Mutations in a nanobody designed against a Micrococcales response regulator

The target is a response regulator transcription factor from Micrococcales, possibly a single domain of it, with the sequence: MAAVRSHYEVLPGLTPREREILDHVVAGRTYGEIARTLVVSEKTVGSHISNMLRKTGAANRLDLFRLATRPVDGTPRPSS

The starting binder is a nanobody (VHH) of 117 residues: QVQLAESGGGLVQPGGSLRLSCSASGGIDSFLEVGWYRQAPGKQRELVASIFMNALGFTNYADSVKGRFTISRDNVEKRVYLEMNNLKPEDTAVYYCNAIGRTRDYWGQGTQVTVSS

Here is the predicted structure of the unmutated complex.
């Protein structure tokens, strides 16, 4: 299984918990799904995502997704 | 239609310095992240440095350039710079500006940097 290294390497300043939640965001999971999986409240998930938006300048989770999935080797995205 | 423009490349001796500049036809400020990639002959393109375009301005650097290269932005001139110091022959490559937009990515045409005695 290929390592999911690109978004960790290009998104500095995230805490370990934020990186964990980011993996779920990239996988397309809802706040509720993430909250149930990590055994936390949806408010807690939202706070972590809000912090990630602030740290990266993303306005929404689509922006965050685009930042998180950027290949570090400049390989063009498969589709947009 | 957004166009990225690089400048500042050239021929320099080992230990020398260059400053690359990147600008965008519609302004560089609207992107999420702007960065520099390089590609040497026969090699894959690799990330050199990048900067997030928000107020916090977090940066990334390849291990091979840490301490020698500095990425920065100029909010007045609307440019992103790569200051390259203590240049080495292995830094020889075409350097490309890259911008991550909200809907698509943009690449410049590239500027040649050659480090040779």
């Amino acid at each position: 299984m290929a390592a999911v290294r690109s978004h960790y390497e290009v998104l500095p300043g995230l805490t370990p918990r934020e990186r964990e939640i980011l993996d779920h965001v990239v996988a397309g999971r809802t706040y509720g799904e993430i909250a149930r999986t990590l055994v936390v409240s949806e408010k807690t998930v939202g706070s972590h995502i809000s912090n990630m938006l602030r740290k990266t300048g993303a306005a929404n989770r689509l922006d965050l997704f685009r930042l998180a999935t950027r290949p570090v080797d400049g390989t063009p995205r498969p589709s947009s | 239609q957004v166009q990225l423009a690089e400048s500042g490349g050239g021929l320099v001796q080992p230990g020398g310095s260059l400053r690359l500049s990147c600008s965008a036809s519609g302004g560089i400020d609207s992107f999420l992240e702007v960065g520099w990639y390089r590609q040497a002959p026969g090699k894959q393109r690799e990330l050199v440095a990048s900067i997030f375009m928000n107020a916090l301005g977090f940066t990334n650097y390849a291990d091979s350039v840490k301490g020698r290269f500095t990425i920065s932005r100029d909010n007045v001139e609307k440019r992103v710079y790569l200051e390259m110091n203590n240049l080495k022959p292995e830094d020889t490559a075409v350097y490309y500006c890259n911008a991550i937009g909200r809907t698509r990515d943009y690449w410049g045409q590239g500027t040649q940097v050659t480090v040779s005695s």

Numbering runs sequentially along each chain, without an antibody scheme. All structures, and all gains, losses and ties in binding, are computed estimates rather than measurements.

The site spans helical and loop residues of the target. The binder's CDR2 covers target L11, P12, G13 and R54 through G57. CDR1 meets target D63, L67 and R70, CDR3 reaches D63, R66, R70 and R77, and the framework lies along E9, V10 and P71 through G74. Each candidate is built from, and compared with, the working design, which is the best so far. Mutations always refer to the binder.

Candidate 1. F52L alters a CDR2 contact with target L11, P12 and T56. In CDR3, I100D replaces a side chain resting against target R70, and T103H one that grazes R66. The binder bearing them is predicted to engage the target about as tightly as the working design, which is retained. L52 meets target T56 and L67, D100 forms salt bridges with R66 and R77, and H103 hydrogen-bonds to S80. Lost contacts, including those with L11 and P12 and backbone hydrogen bonds from binder G101 and R104 to R66, may offset these additions.

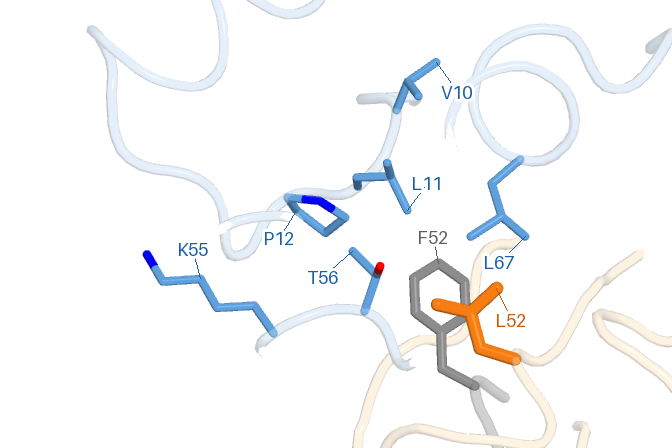
F52L beside target L11, P12, T56 and L67, with the old side chain gray, the new one orange and target residues blue. In every panel, a dashed line is a polar contact in that particular model; the description keeps to bonds found in a majority of the models.

Candidate 2. R102H, T103D and D105Q all fall in CDR3, where R102 pairs with target D63, T103 skims R66, and D105 pairs with R66 and R77. In simulations of the complex, this variant is predicted to bind less favorably than the working design. It has no reliable placement, so new contacts cannot be assigned. Removing charged partners for both acidic and basic target residues is a plausible cause.

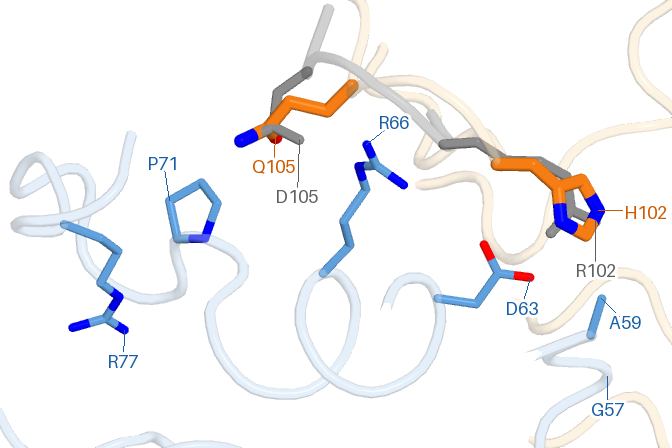
R102H and D105Q near target D63, R66 and R77.

Candidate 3. S50K lengthens a CDR2 residue at the edge of target R70, F52E charges the contact with L11, P12 and T56, and D105E extends the partner of R66 and R77. Together they leave the predicted hold on the target far looser. The binding geometry is unresolved, but a lysine near R70 and a carboxylate on a largely nonpolar patch could each be costly.

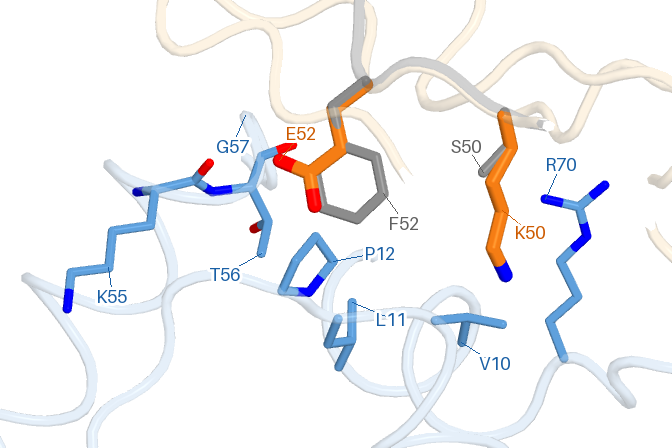
F52E and S50K laid onto the earlier pose, near target L11, P12, T56 and R70.

Candidate 4. E33S removes a CDR1 salt bridge to target R70. It accompanies F52L, at the L11, P12 and T56 patch, and I100D, at the residue lying against R70. The computed outcome is a large gain, and this becomes the working design. S33 hydrogen-bonds to R70, L52 keeps the phenylalanine's partners and adds L67, and D100 pairs with R66 and R77. Leucine appears to fit the nonpolar patch, and aspartate to complement the arginines. Candidate 1 shares both without a gain, suggesting that the smaller, neutral S33 helps, although the two candidates also differ at position 103.

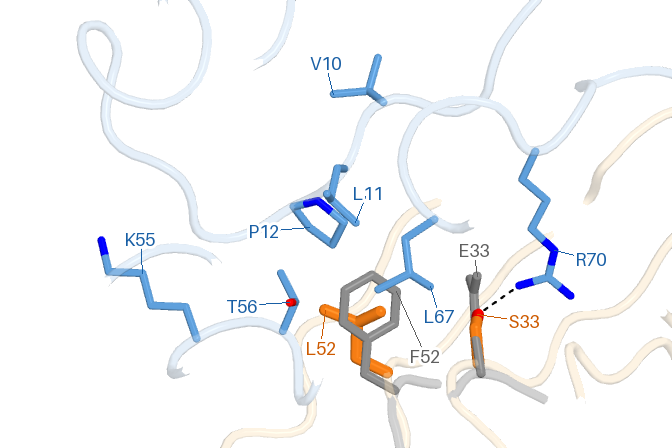
F52L and E33S with target L11, P12, T56, L67 and R70.

Candidate 5. L52F restores the ring against target L11, P12, T56 and L67, while F58Y adds a hydroxyl to the ring covering P12 and G13. The resulting binder is predicted to engage the target far less tightly than the working design, and no dependable complex emerges. F52 is accommodated in the starting design, so the fault may lie with the tyrosine or with how phenylalanine fits the revised interface.

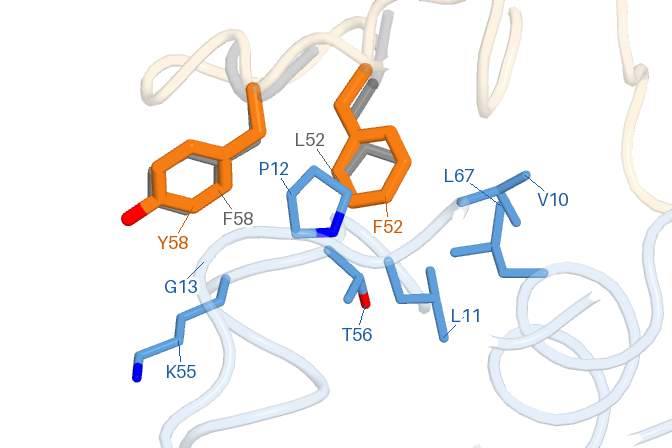
L52F and F58Y beside target L11, P12, G13, T56 and L67.

Candidate 6. G35E adds an acid where the binder just reaches target R70, R104Y replaces a marginal contact with R66 and S79, and D105Q neutralizes a partner of R66 and R77. In simulation, the variant is predicted to bind far less favorably, and its position is uncertain. Glutamine cannot supply the aspartate's charge, and the space at G35 may not admit a side chain.

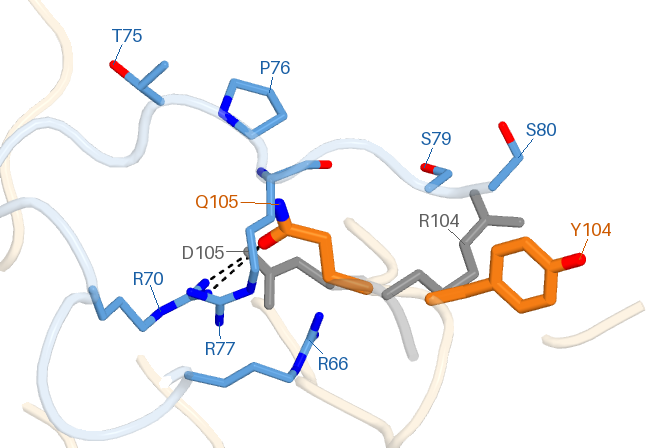
D105Q and R104Y near target R66, R77 and S79.

Candidate 7. V34I changes a residue with no lasting target contact, L52N puts an amide against L11, P12, T56 and L67, and N98S shortens a hydrogen-bond partner of R70. These mutations leave the modelled hold much looser, with no settled arrangement. Asparagine is close to leucine in size but polar, which probably suits this patch poorly. Serine may also fall short of R70.

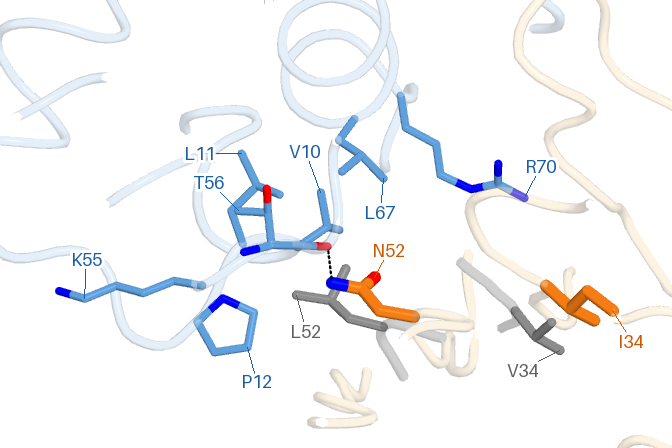
L52N and V34I with target L11, P12, T56, L67 and R70.

Candidate 8. S50L enlarges a residue bordering target E9 and R70, A99Q changes one without a steady contact, and R104G removes a side chain that brushes R66 and S79. The predicted outcome is a large loss, without a trustworthy structure. The sparse original contacts do not explain it, though crowding at position 50 or a more flexible CDR3 could contribute.

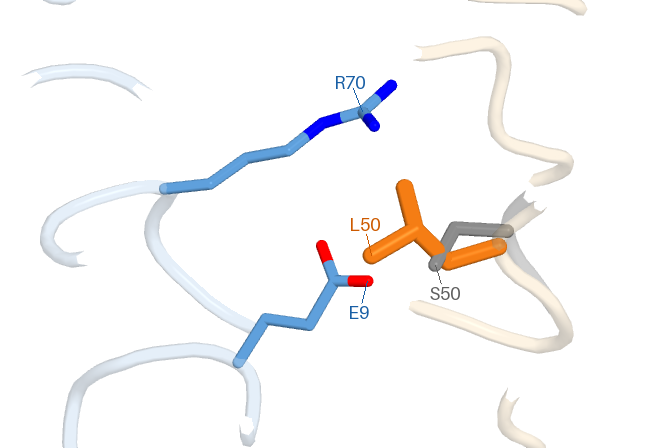
S50L laid onto the earlier pose, near target E9 and R70.

Candidate 9. L56I moves the branch point of the side chain lying against target K55, and D100E lengthens the acid paired with R66 and R77. This binder is expected to engage the target far less tightly than the working design. It cannot be placed with confidence. Both mutations preserve chemical class, so shape or reach probably matters at one or both positions.

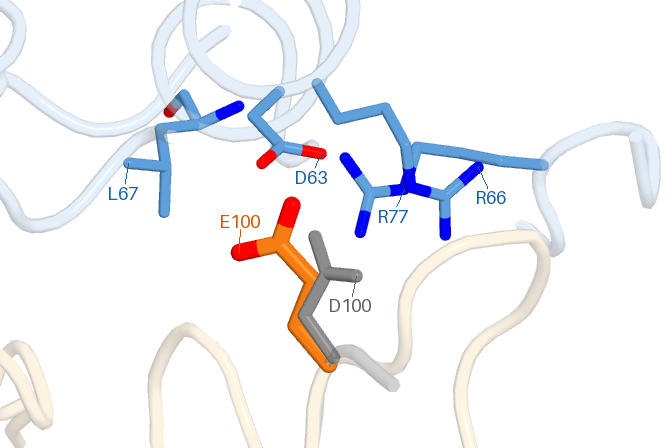
D100E laid onto the earlier pose, near target R66 and R77.

Candidate 10. L32V shortens the CDR1 contact with target D63 and L67, and L52E introduces an acid against L11, P12, T56 and L67. In the modelled complex, the variant is expected to bind far less favorably and lacks a well-defined orientation. Both mutations withdraw nonpolar surface from L67, and glutamate at position 52, as in candidate 3, would probably be costly to shield from water.

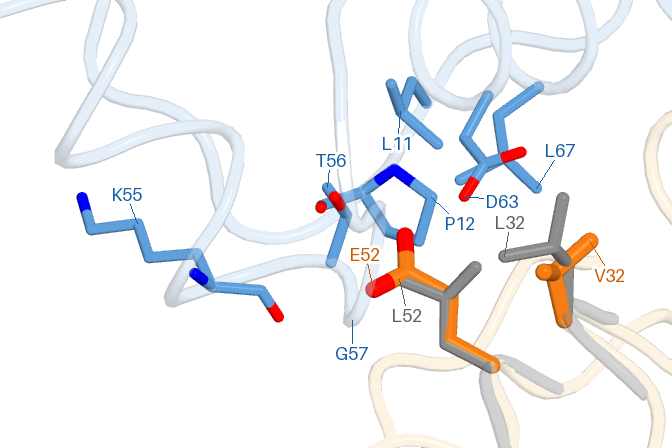
L52E and L32V laid onto the earlier pose, near target L11, P12, T56, D63 and L67.

Candidate 11. L52H places a polar ring at the L11, P12, T56 and L67 patch of the target. R102L replaces the arginine that pairs with D63 and hydrogen-bonds to R66 through its backbone. The pair leaves the predicted hold far looser, and the geometry is undetermined. The likely problem is a mismatch at both sites, with polarity on a nonpolar surface and hydrocarbon beside an acid.

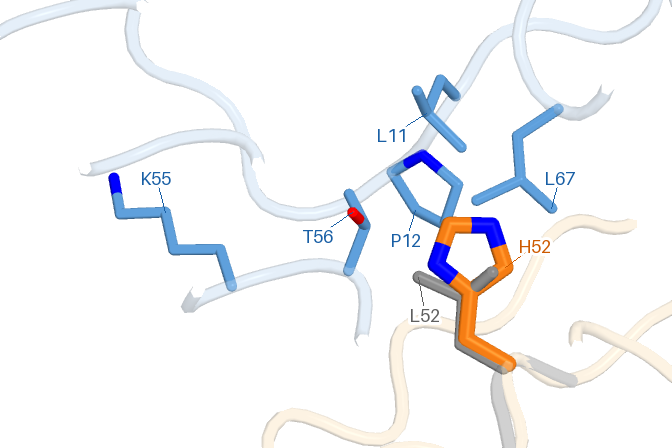
L52H laid onto the earlier pose, near target L11, P12, T56 and L67.

Candidate 12. N98E acidifies a hydrogen-bond partner of target R70, D100W replaces the acid facing R66 and R77, and R102H alters the partner of D63. The computed outcome is a large loss, with no credible binding mode. Tryptophan is bulky and uncharged and histidine is short and mostly neutral, so the original salt bridges at these positions are unlikely to survive.

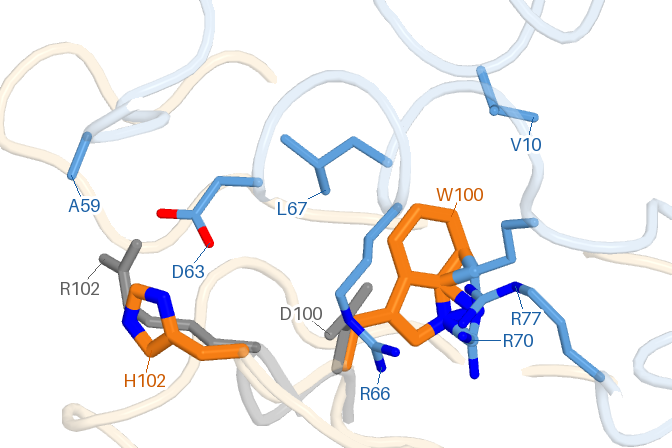
D100W and R102H near target D63, R66, R70 and R77.

Candidate 13. L32F enlarges the residue touching target D63 and L67, and G35P replaces the glycine on the fringe of R70. The binder is predicted to engage the target far less tightly, and its placement is unreliable. Proline removes a backbone amide hydrogen and may distort the strand leaving CDR1, while the phenyl ring may crowd the target helix.

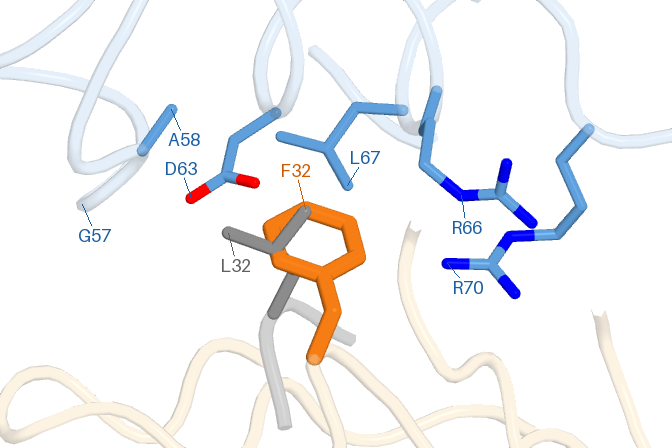
L32F beside target D63 and L67.

Candidate 14. N54S shortens a CDR2 residue that hydrogen-bonds to the backbone of target R54 and K55 and touches T56 and G57. T103H changes a residue that now shares a backbone hydrogen bond with target S80. In simulations, this variant is predicted to bind more favorably, and it becomes the working design. S54 retains the K55 bond and T56 contact, and H103 retains the S80 bond. Neither acquires a new partner, so their contacts do not explain the improvement, and neither can be credited alone.

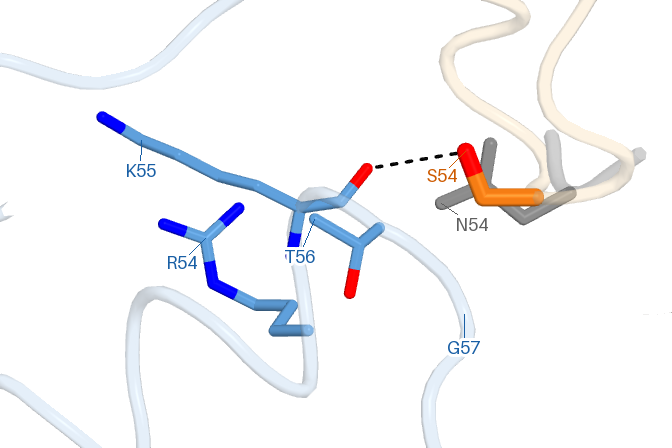
N54S beside target R54, K55, T56 and G57.

Candidate 15. S50L and N98L replace residues that hydrogen-bond, in the current working design, to target E9 and R70, respectively. L52M exchanges the leucine against L11, P12, T56 and L67 for an unbranched side chain. The three leave the modelled hold far looser. The binder shifts, none of the new residues keeps a steady contact, and framework Y37 and Q44 lose target D73. Leucine side chains cannot make the original hydrogen bonds, which may undermine the whole alignment.

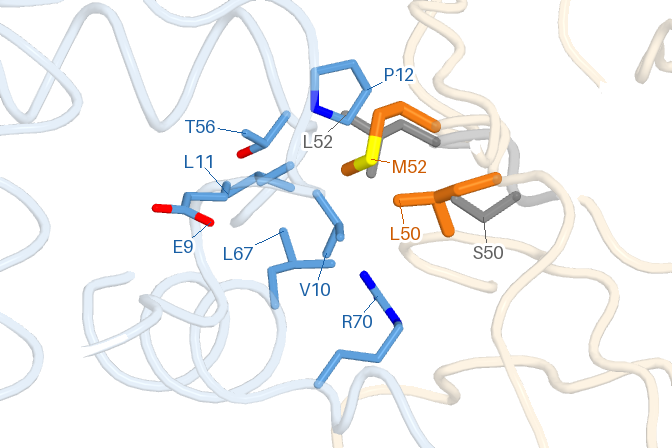
L52M and S50L with target E9, L11, P12, T56, L67 and R70.

Candidate 16. L56N makes the contact with target K55 polar, D100P removes the acid paired with R66 and R77, and R102S shortens the residue bonded to G57, D63 and R66. The predicted outcome is a large loss, and no convincing complex forms. CDR3 gives up charges of both signs, and proline may further distort the loop.

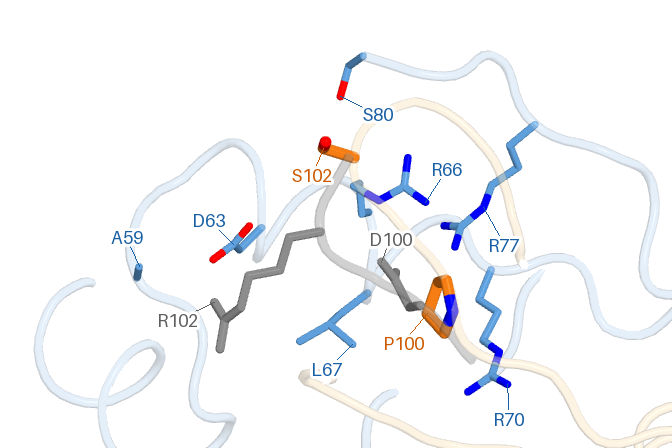
R102S and D100P laid onto the earlier pose, near target D63, R66 and R77.

Candidate 17. S33Y enlarges a hydrogen-bond partner of target R70, and H103T reverts the residue bonded to the S80 backbone. This binder is expected to engage the target far less tightly than the working design. Y33 rests against L67 and R70 without the hydrogen bond, T103 only skims R66, and binder L47 and S50 lose target E9. Since T103 is tolerated in candidate 4, the bulk of tyrosine is the likelier cause.

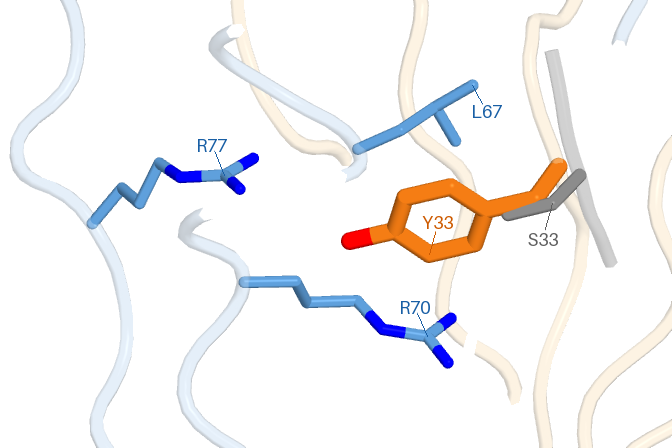
S33Y near target L67, R70 and R77.

Candidate 18. S50E places an acid at the position that hydrogen-bonds to target E9, and R104M neutralizes the residue lying against S79. In simulation, the variant is predicted to bind far less favorably. E50 forms a salt bridge with R70, but M104 makes only glancing contacts, binder L47 loses E9, and L52 loses P12 and L67. The longer side chain, possibly repelled by E9, may gain its ion pair at the expense of nearby packing.

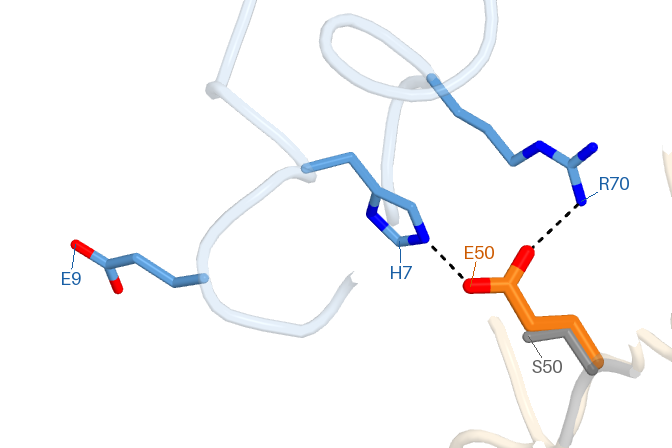
S50E with target H7, E9 and R70.

Candidate 19. S33N enlarges the serine bonded to target R70, and R102L replaces the arginine bonded to G57, D63 and R66. They leave the predicted hold far looser. N33 and L102 still touch the target, at R70 and at D63 and L67 respectively, but without the polar bonds. Binder D100 gains a salt bridge to R70, while Y37 loses its bond to P71 and Q44 loses D73. Nonpolar contact seems a poor substitute for the lost bonds.

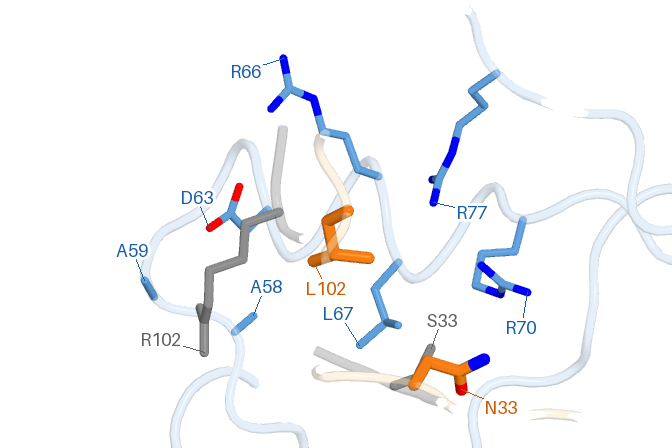
R102L and S33N near target D63, R66, L67 and R70.

The best design overall is candidate 14, which carries E33S, F52L, N54S, I100D and T103H. It is predicted to bind far better than the starting design, with moderate confidence in the modelled interface. Its sequence is: QVQLAESGGGLVQPGGSLRLSCSASGGIDSFLSVGWYRQAPGKQRELVASILMSALGFTNYADSVKGRFTISRDNVEKRVYLEMNNLKPEDTAVYYCNADGRHRDYWGQGTQVTVSS

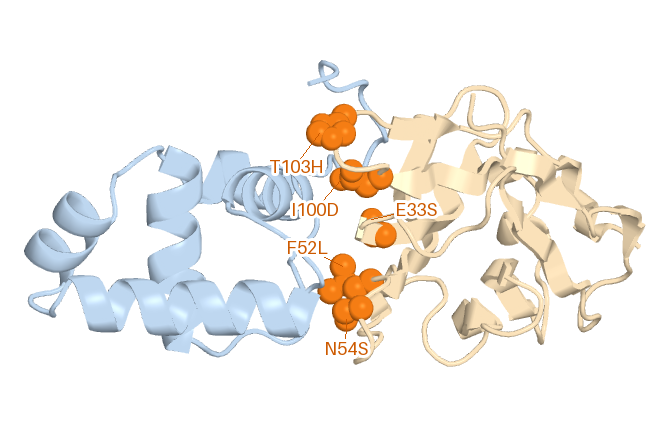
The final complex, with the target pale blue, the binder pale orange and side chains that differ from the start as orange spheres.

The predictions favor a binder that matches charge through CDR3 and covers the adjoining nonpolar patch, although every candidate combines mutations and single-position preferences remain inferences. Binder D100 and D105 supply acids for target R66 and R77, and R102 supplies a long basic side chain for D63. Leucine is preferred at position 52, against target L11, P12, T56 and L67, flanked by L32 on L67, L56 on K55 and F58 on P12 and G13. Compact polar residues suit the hydrogen-bonding positions: S33 and N98 for target R70, S50 for E9 and S54 for the K55 backbone. Framework Y37, Q44, R45 and L47 hold the target's P71 to G74 loop, and H103 meets S80 through its backbone.

The same predictions argue against polar or charged residues at position 52, larger side chains at 33, 35 and 50, and removal of the charges at 100, 102 and 105. Even conservative exchanges warrant caution, and a new salt bridge is not expected to help when surrounding contacts are lost with it.